Nanobody substitutions against a thioredoxin domain-containing protein

The target is a thioredoxin domain-containing protein from candidate phyla bacteria.

Target sequence: MLLFFYGEECPHCHRMMPLLDRLEAEHSVKFQRLETWHNAENARKLKEYDPGGEKCGGVPFFFNINTQAFVCGEVAYEDLLPLIGDAEEADA

Starting nanobody, numbered sequentially along the chain: EVQLVESGGGLVQAGESLRLSCAASGSISSFSQLGWYRQPPGKQREGVAAIFSGGFTWYAESVKGRFAISKANAKNTVYLQMNSLRPEDTAVYYCKVLLRGSSYWGQGTQVTVSS

All structures and outcomes here are computed predictions, and none has been tested experimentally.

1. Should p.Gly101Phe be avoided? No, it greatly boosts predicted binding. Gly101, in the binder's CDR3, has no side chain and makes no lasting contact. Phenylalanine lays its ring against target Cys56, Gly58, Cys72 and Gly73. Glycines leave the backbone exposed and cysteines are fairly nonpolar, so this patch probably suits a broad, flat side chain. The mutant becomes the baseline, the best design so far, on which the next is built.

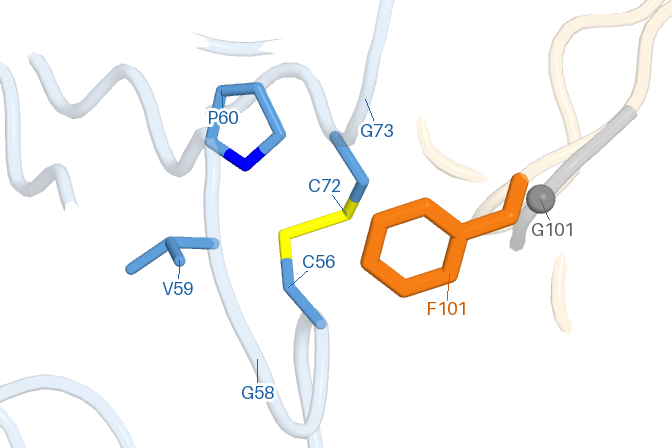
Position 101 in p.Gly101Phe, with the old residue gray, the new one orange, and target residues including Cys56, Gly58, Cys72 and Gly73 blue. These views use one predicted model apiece and draw its polar contacts as dashes; the text follows the consensus of the predictions, so the two can differ.

2. What does p.Phe31Pro + p.Ala50Ser + p.Phe101Leu do to affinity for the target? It lowers predicted affinity sharply. In the binder, Leu101 keeps none of the ring's contacts, Pro31 loses a faint touch on target Phe70, and Ser50 rests on target Pro82 as alanine did. A salt bridge gained between binder Arg45 and target Glu78 does not compensate. The vacated patch is a plausible cause, but the three substitutions cannot be judged separately. The baseline stays.

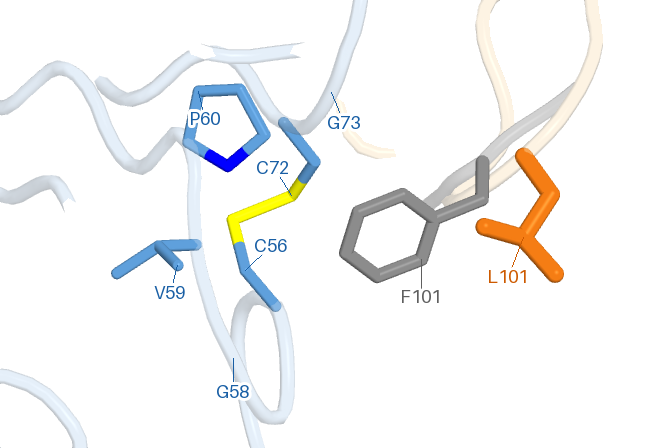
The p.Phe101Leu substitution beside target Cys56, Gly58, Cys72 and Gly73.

3. Does p.Gln33Met affect how the binder binds the target? It seems to: predicted binding improves. Gln33, in the binder's CDR1, hydrogen-bonds to the backbone of target Asp79, whereas methionine lies against target Pro82 in the same helix. Nonpolar contact with the proline ring appears to be worth more than a hydrogen bond for which water competes. Met33 joins the baseline.

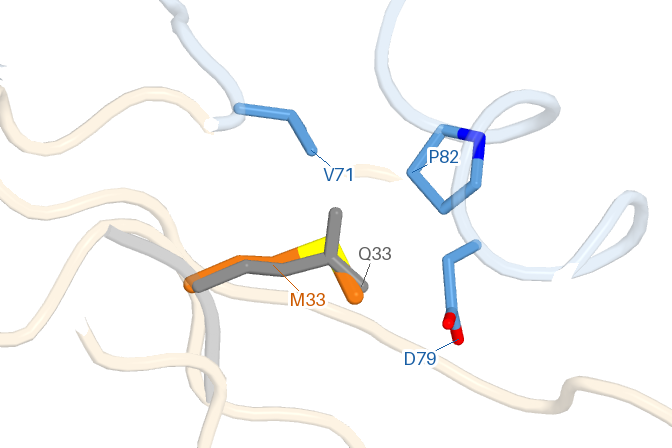
The p.Gln33Met substitution near target Asp79 and Pro82.

4. Which binds more strongly, p.Trp58Ile or the baseline? The baseline is predicted to, by a wide margin. The binder's CDR2 residue Trp58 covers target Leu81 and Pro82, and with isoleucine the complex can no longer be modelled reliably. Isoleucine is hydrophobic too, so the missing property is probably the reach and flat face of the indole. Trp58 is kept.

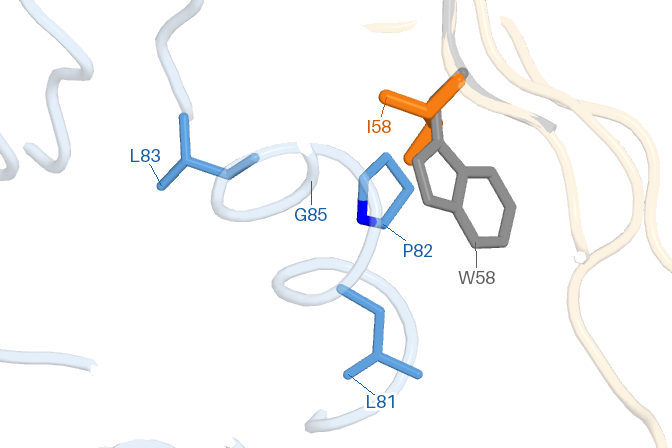
The p.Trp58Ile mutant laid onto the earlier design's pose, near target Leu81 and Pro82.

5. Is p.Phe52Tyr affinity-enhancing, affinity-reducing or neutral? It is predicted to be strongly affinity-reducing. Phe52, in the binder's CDR2, nestles against target Ala69, Pro82 and Leu83, while the tyrosine mutant has no dependable binding arrangement. The only addition is a hydroxyl, which may lack room or a hydrogen-bond partner among these nonpolar residues. The baseline keeps Phe52.

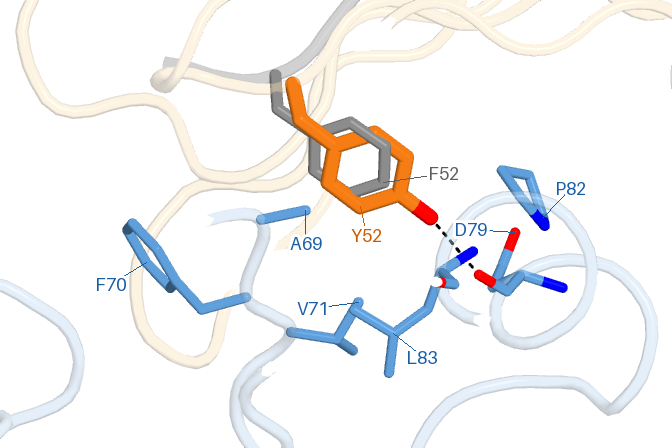
The p.Phe52Tyr substitution with target Ala69, Pro82 and Leu83.

6. Should p.Met33Ile be avoided? Yes, predicted binding drops steeply. Binder Met33 rests on target Pro82, but with isoleucine the placement of the whole nanobody becomes uncertain. Hydrophobicity alone is evidently not enough. Methionine and glutamine are both flexible and unbranched near the backbone, so isoleucine's early branch may fit poorly here. Met33 remains.

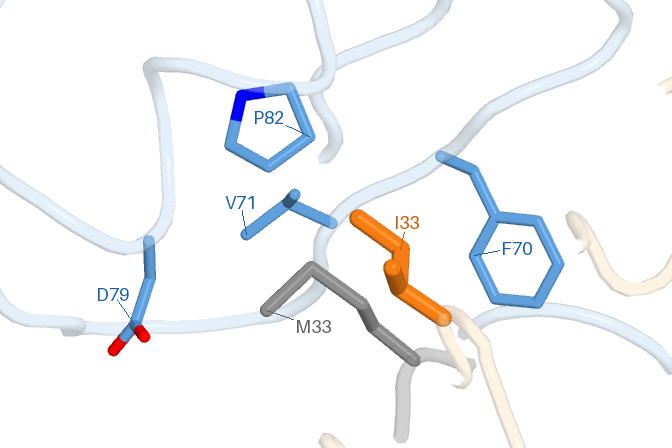
The p.Met33Ile substitution near target Val71, Asp79 and Pro82.

7. What does p.Phe52Leu do to affinity? It lowers it in the prediction. Binder Leu52 still meets target Ala69 and Pro82 but no longer reaches Leu83, and the nanobody shifts. Binder Ser53 gains contact with target Phe70, while binder Leu98 leaves target Val71 and binder Arg100 loses its hold on target Lys55 and Cys56. Together with the tyrosine result, this suggests that phenylalanine's exact shape helps seat the binder, CDR3 included. The baseline is unchanged.

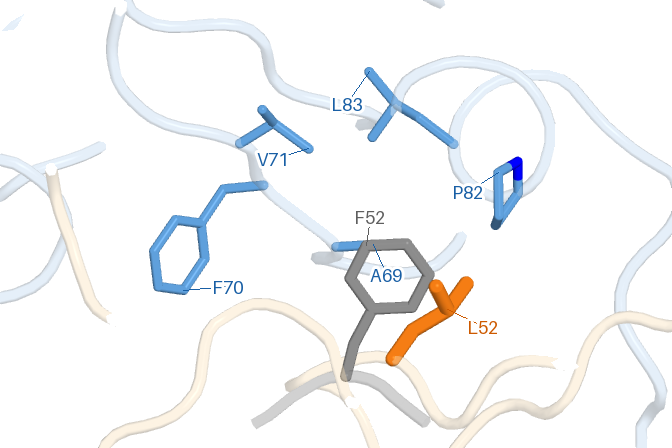
The p.Phe52Leu substitution with target Ala69, Phe70, Pro82 and Leu83.

8. Does p.Ser32Gly + p.Leu34Val + p.Tyr59Arg affect binding? It seems to: the modelled binding improves. In the binder's CDR2, Tyr59 has no persistent contact, but Arg59 forms a salt bridge and a backbone hydrogen bond with target Glu88. In CDR1, Gly32 only grazes target Phe70, on which serine rested, and position 34 stays out of contact. Binder Arg100 also trades its bond to the target Lys55 backbone and its packing on Cys56 for a bond to the Cys56 backbone. Pairing with the target's acidic tail is an attractive explanation, though no mutant isolates it. All three substitutions enter the baseline.

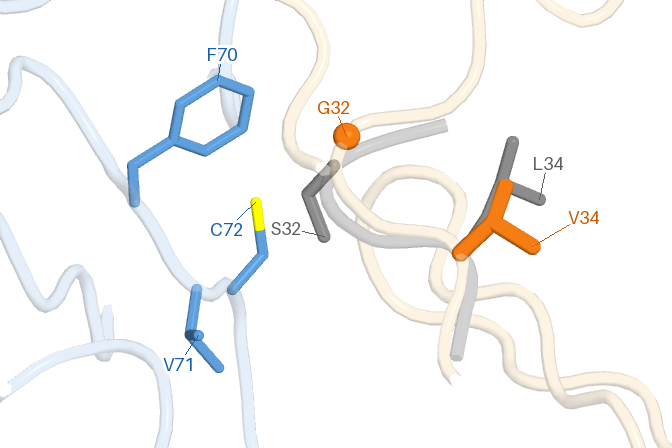
The p.Ser32Gly and p.Leu34Val substitutions, shown with target Phe70, Val71 and Cys72.

9. Which binds more strongly, p.Arg100Gln or the baseline? The baseline is expected to. Arg100, in the binder's CDR3, hydrogen-bonds to the backbone of target Gly53, Glu54 and Cys56. Glutamine bonds to the backbone of Gly53 and Lys55 and leans on Lys55 and Cys56, so it still engages the loop. Arginine's longer, charged side chain is probably the better donor to a cluster of backbone carbonyls. Arg100 is retained.

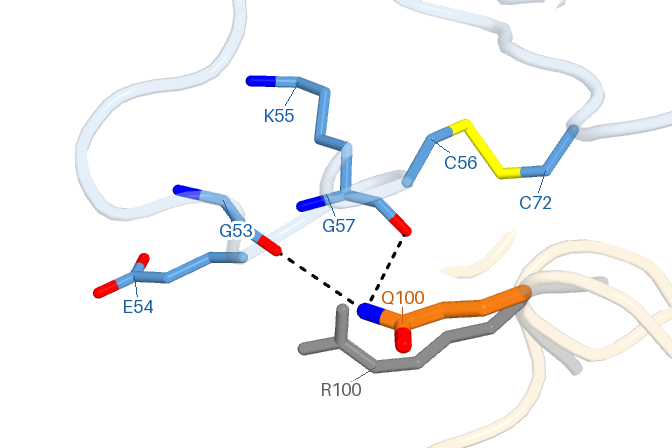
The p.Arg100Gln substitution beside the target loop from Gly53 to Gly57.

10. Is p.Ser53Arg + p.Arg59Met + p.Lys96Arg affinity-enhancing, affinity-reducing or neutral? It is computed to be severely affinity-reducing, with no trustworthy model of the complex. In the baseline, binder Ser53 brushes target Phe70, while binder Arg59 and Lys96 form salt bridges with target Glu88 and Asp79, respectively. Methionine cannot form such a bridge, arginine at 96 keeps the charge but alters its geometry, and arginine at 53 adds bulk. Any of these could be responsible, and none is carried forward.

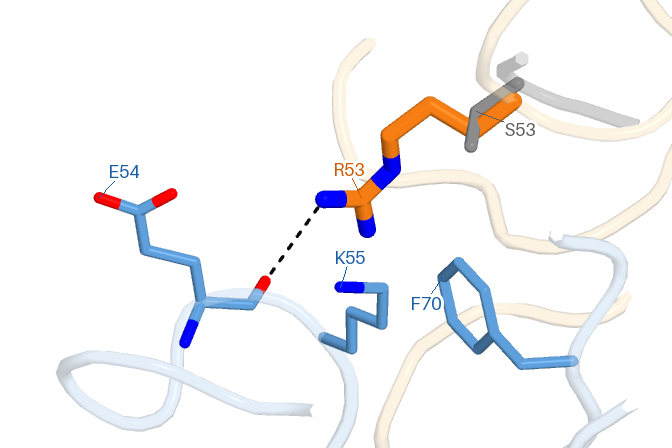
The p.Ser53Arg substitution, shown with target Glu54, Lys55 and Phe70.

11. Should p.Phe56Gly be avoided? Yes, predicted binding falls a long way. Phe56, in the binder's CDR2, lies against target Thr67, Asp86 and Ala87, whereas glycine manages only a glancing contact with target Glu88. Binder Thr57 gains a hydrogen bond to the Glu88 backbone, but this apparently cannot replace the ring, and glycine may also loosen the loop. Phe56 stays.

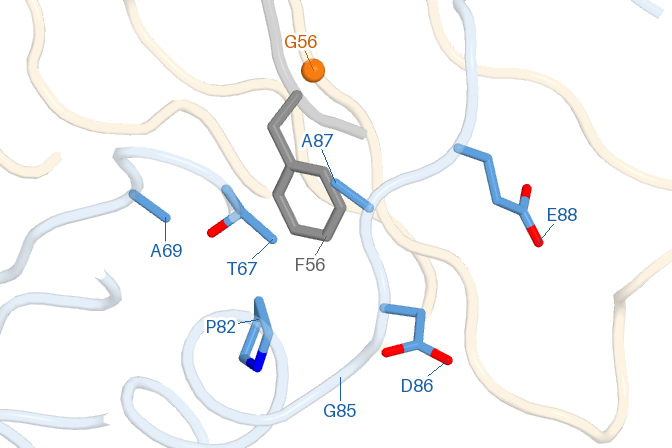
The p.Phe56Gly substitution near target Thr67, Asp86, Ala87 and Glu88.

12. What does p.Phe56Leu do to affinity? It lowers predicted affinity greatly. Binder Leu56 keeps target Thr67 and Ala87 and exchanges Asp86 for Glu89, while binder Trp58 adds contact with target Gly85. These modest changes do not explain so large a loss. A flat ring may suit this surface in a way that a branched aliphatic group does not. The baseline holds.

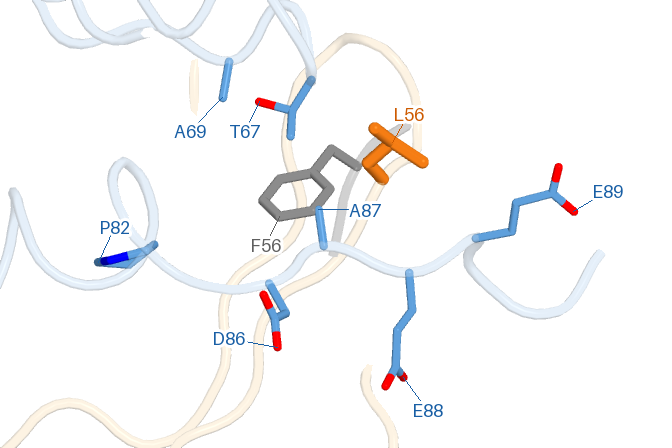
The p.Phe56Leu substitution near target Thr67, Asp86, Ala87 and Glu89.

13. Does p.Phe101Lys affect binding? It seems to: predicted binding weakens. Binder Phe101 in this baseline covers target Cys56, Gly58, Val59, Cys72 and Gly73. Lysine retains only the cysteines, and neighboring binder Arg100 loses its hydrogen bond to the Cys56 backbone. A narrow chain with a charged tip is likely a poor cover for this uncharged patch. Phe101 is kept.

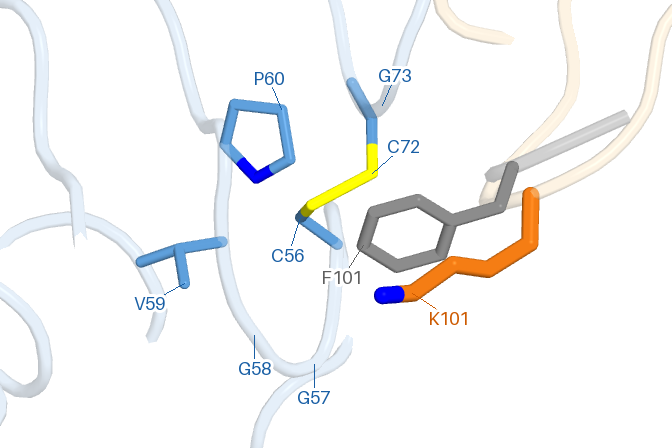
The p.Phe101Lys substitution with target Cys56, Gly58, Val59, Cys72 and Gly73.

14. Which binds more strongly, p.Met33Gln or the baseline? The baseline does, according to the prediction. Restoring the binder's original glutamine recovers the hydrogen bond to the target Asp79 backbone but gives up the contact with Pro82. Binder Leu98 also slips off target Val71. The preference for methionine therefore persists after its neighbors at 32 and 34 have changed, and Met33 stays.

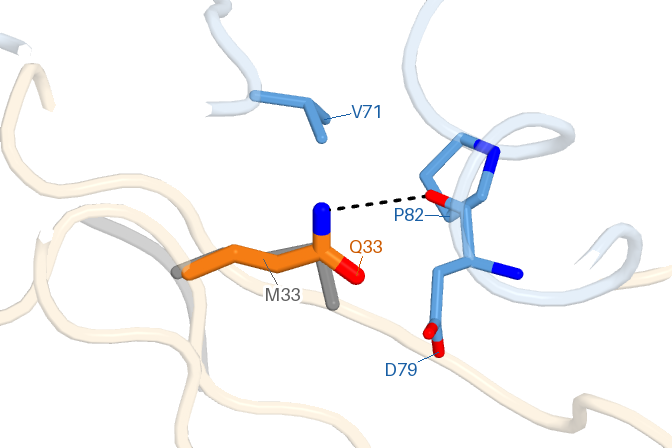
The p.Met33Gln substitution near target Val71, Asp79 and Pro82.

15. Is p.Phe56Ser affinity-enhancing, affinity-reducing or neutral? It is predicted to be affinity-reducing. Binder Ser56 only skims target Thr67 and Ala69, giving up the ring's packing on Thr67, Asp86 and Ala87. The loss is milder than with glycine or leucine, an order the contacts do not account for. All three trail phenylalanine, which points to a preference for the ring rather than a simple trend in size or hydrophobicity. The baseline is retained.

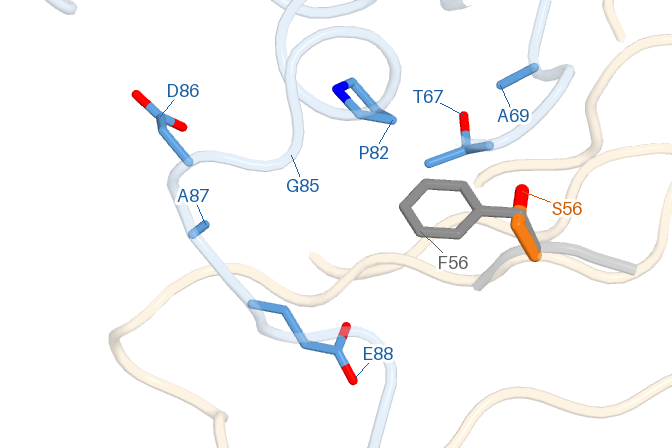
The p.Phe56Ser substitution near target Thr67, Ala69, Asp86 and Ala87.

16. Should p.Phe101Met be avoided? Not necessarily; predicted binding is about the same. Binder Met101 preserves contact with target Cys56, Gly58, Val59 and Cys72, missing only Gly73. Binder Arg100 loses its bond to the Cys56 backbone, as it does with lysine, so that bond is unlikely to explain lysine's poorer showing. The patch seems to need nonpolar coverage, which a flexible methionine can also supply. With no clear gain, the baseline keeps Phe101.

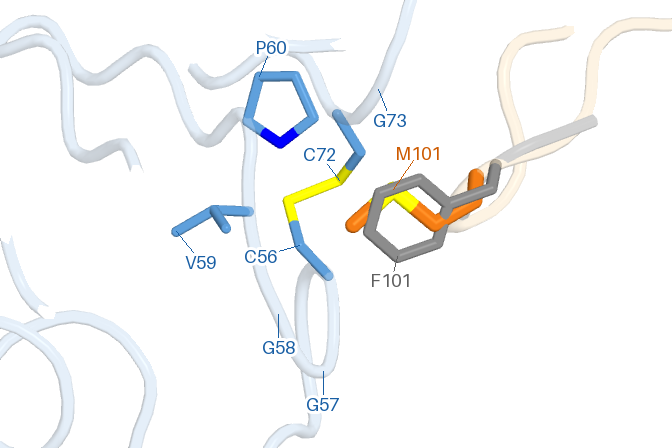
The p.Phe101Met substitution with target Cys56, Gly58, Val59, Cys72 and Gly73.

17. What does p.Leu98Gln do to affinity? It causes a large predicted drop. Leu98, in the binder's CDR3, sits against target Val71, while glutamine makes only marginal contact with target Cys72. Binder Met33 and Ala50 both leave target Pro82, and binder Arg100 loses its bond to the target Glu54 backbone. Binder Phe52 and Phe56 gain contacts with target Phe70 and Ala69, respectively, without making up the difference. A polar amide here appears to unsettle packing well beyond its own site. Leu98 remains.

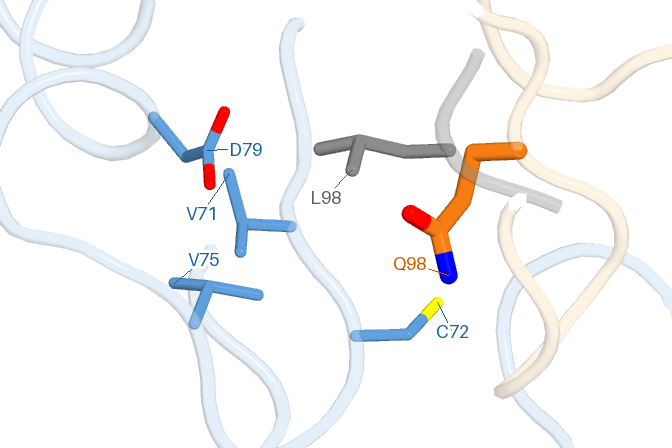
The p.Leu98Gln substitution near target Val71 and Cys72.

The best design overall is mutant 8, which carries p.Ser32Gly + p.Gln33Met + p.Leu34Val + p.Tyr59Arg + p.Gly101Phe. Its interface is modelled with confidence, and it is predicted to bind far better than the starting nanobody.

Final sequence: EVQLVESGGGLVQAGESLRLSCAASGSISSFGMVGWYRQPPGKQREGVAAIFSGGFTWRAESVKGRFAISKANAKNTVYLQMNSLRPEDTAVYYCKVLLRFSSYWGQGTQVTVSS

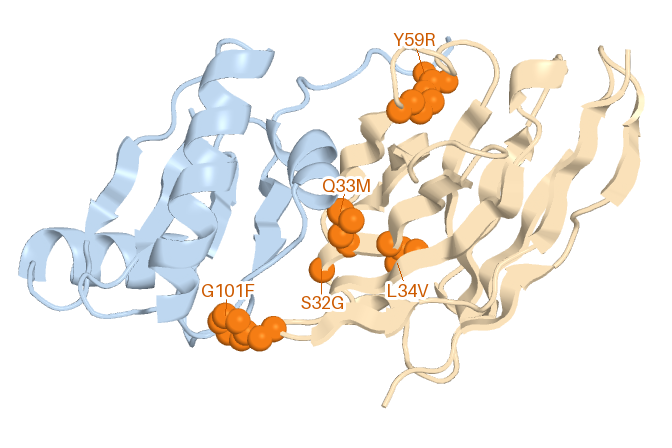
The final complex, with the target pale blue, the binder pale orange and the side chains that differ from the start as orange spheres.

The predictions favor a binder that surrounds target Pro82 and its neighbors with closely fitted nonpolar side chains: flexible methionine at 33, phenylalanine at 52 and tryptophan at 58, with Ala50 alongside. They also favor phenylalanine at 56 against target Thr67, Asp86 and Ala87, leucine at 98 against target Val71, and phenylalanine or methionine at 101 over the patch around target Cys56 and Cys72.

Among the polar contacts, they favor arginine at binder position 100 for the backbone of the target's Gly53 to Cys56 loop. The best design also pairs binder Lys96 and Tyr37 with target Asp79, and binder Arg59 with target Glu88, although none of these is tested alone.

The predictions argue against glycine or lysine at binder position 101, glutamine at 33, 98 or 100, and small residues at 56. They also warn against seemingly conservative swaps: isoleucine at 33 or 58, leucine at 52 or 56, and tyrosine at 52 all weaken modelled binding. At those positions, this target appears to want a particular shape as well as a nonpolar surface.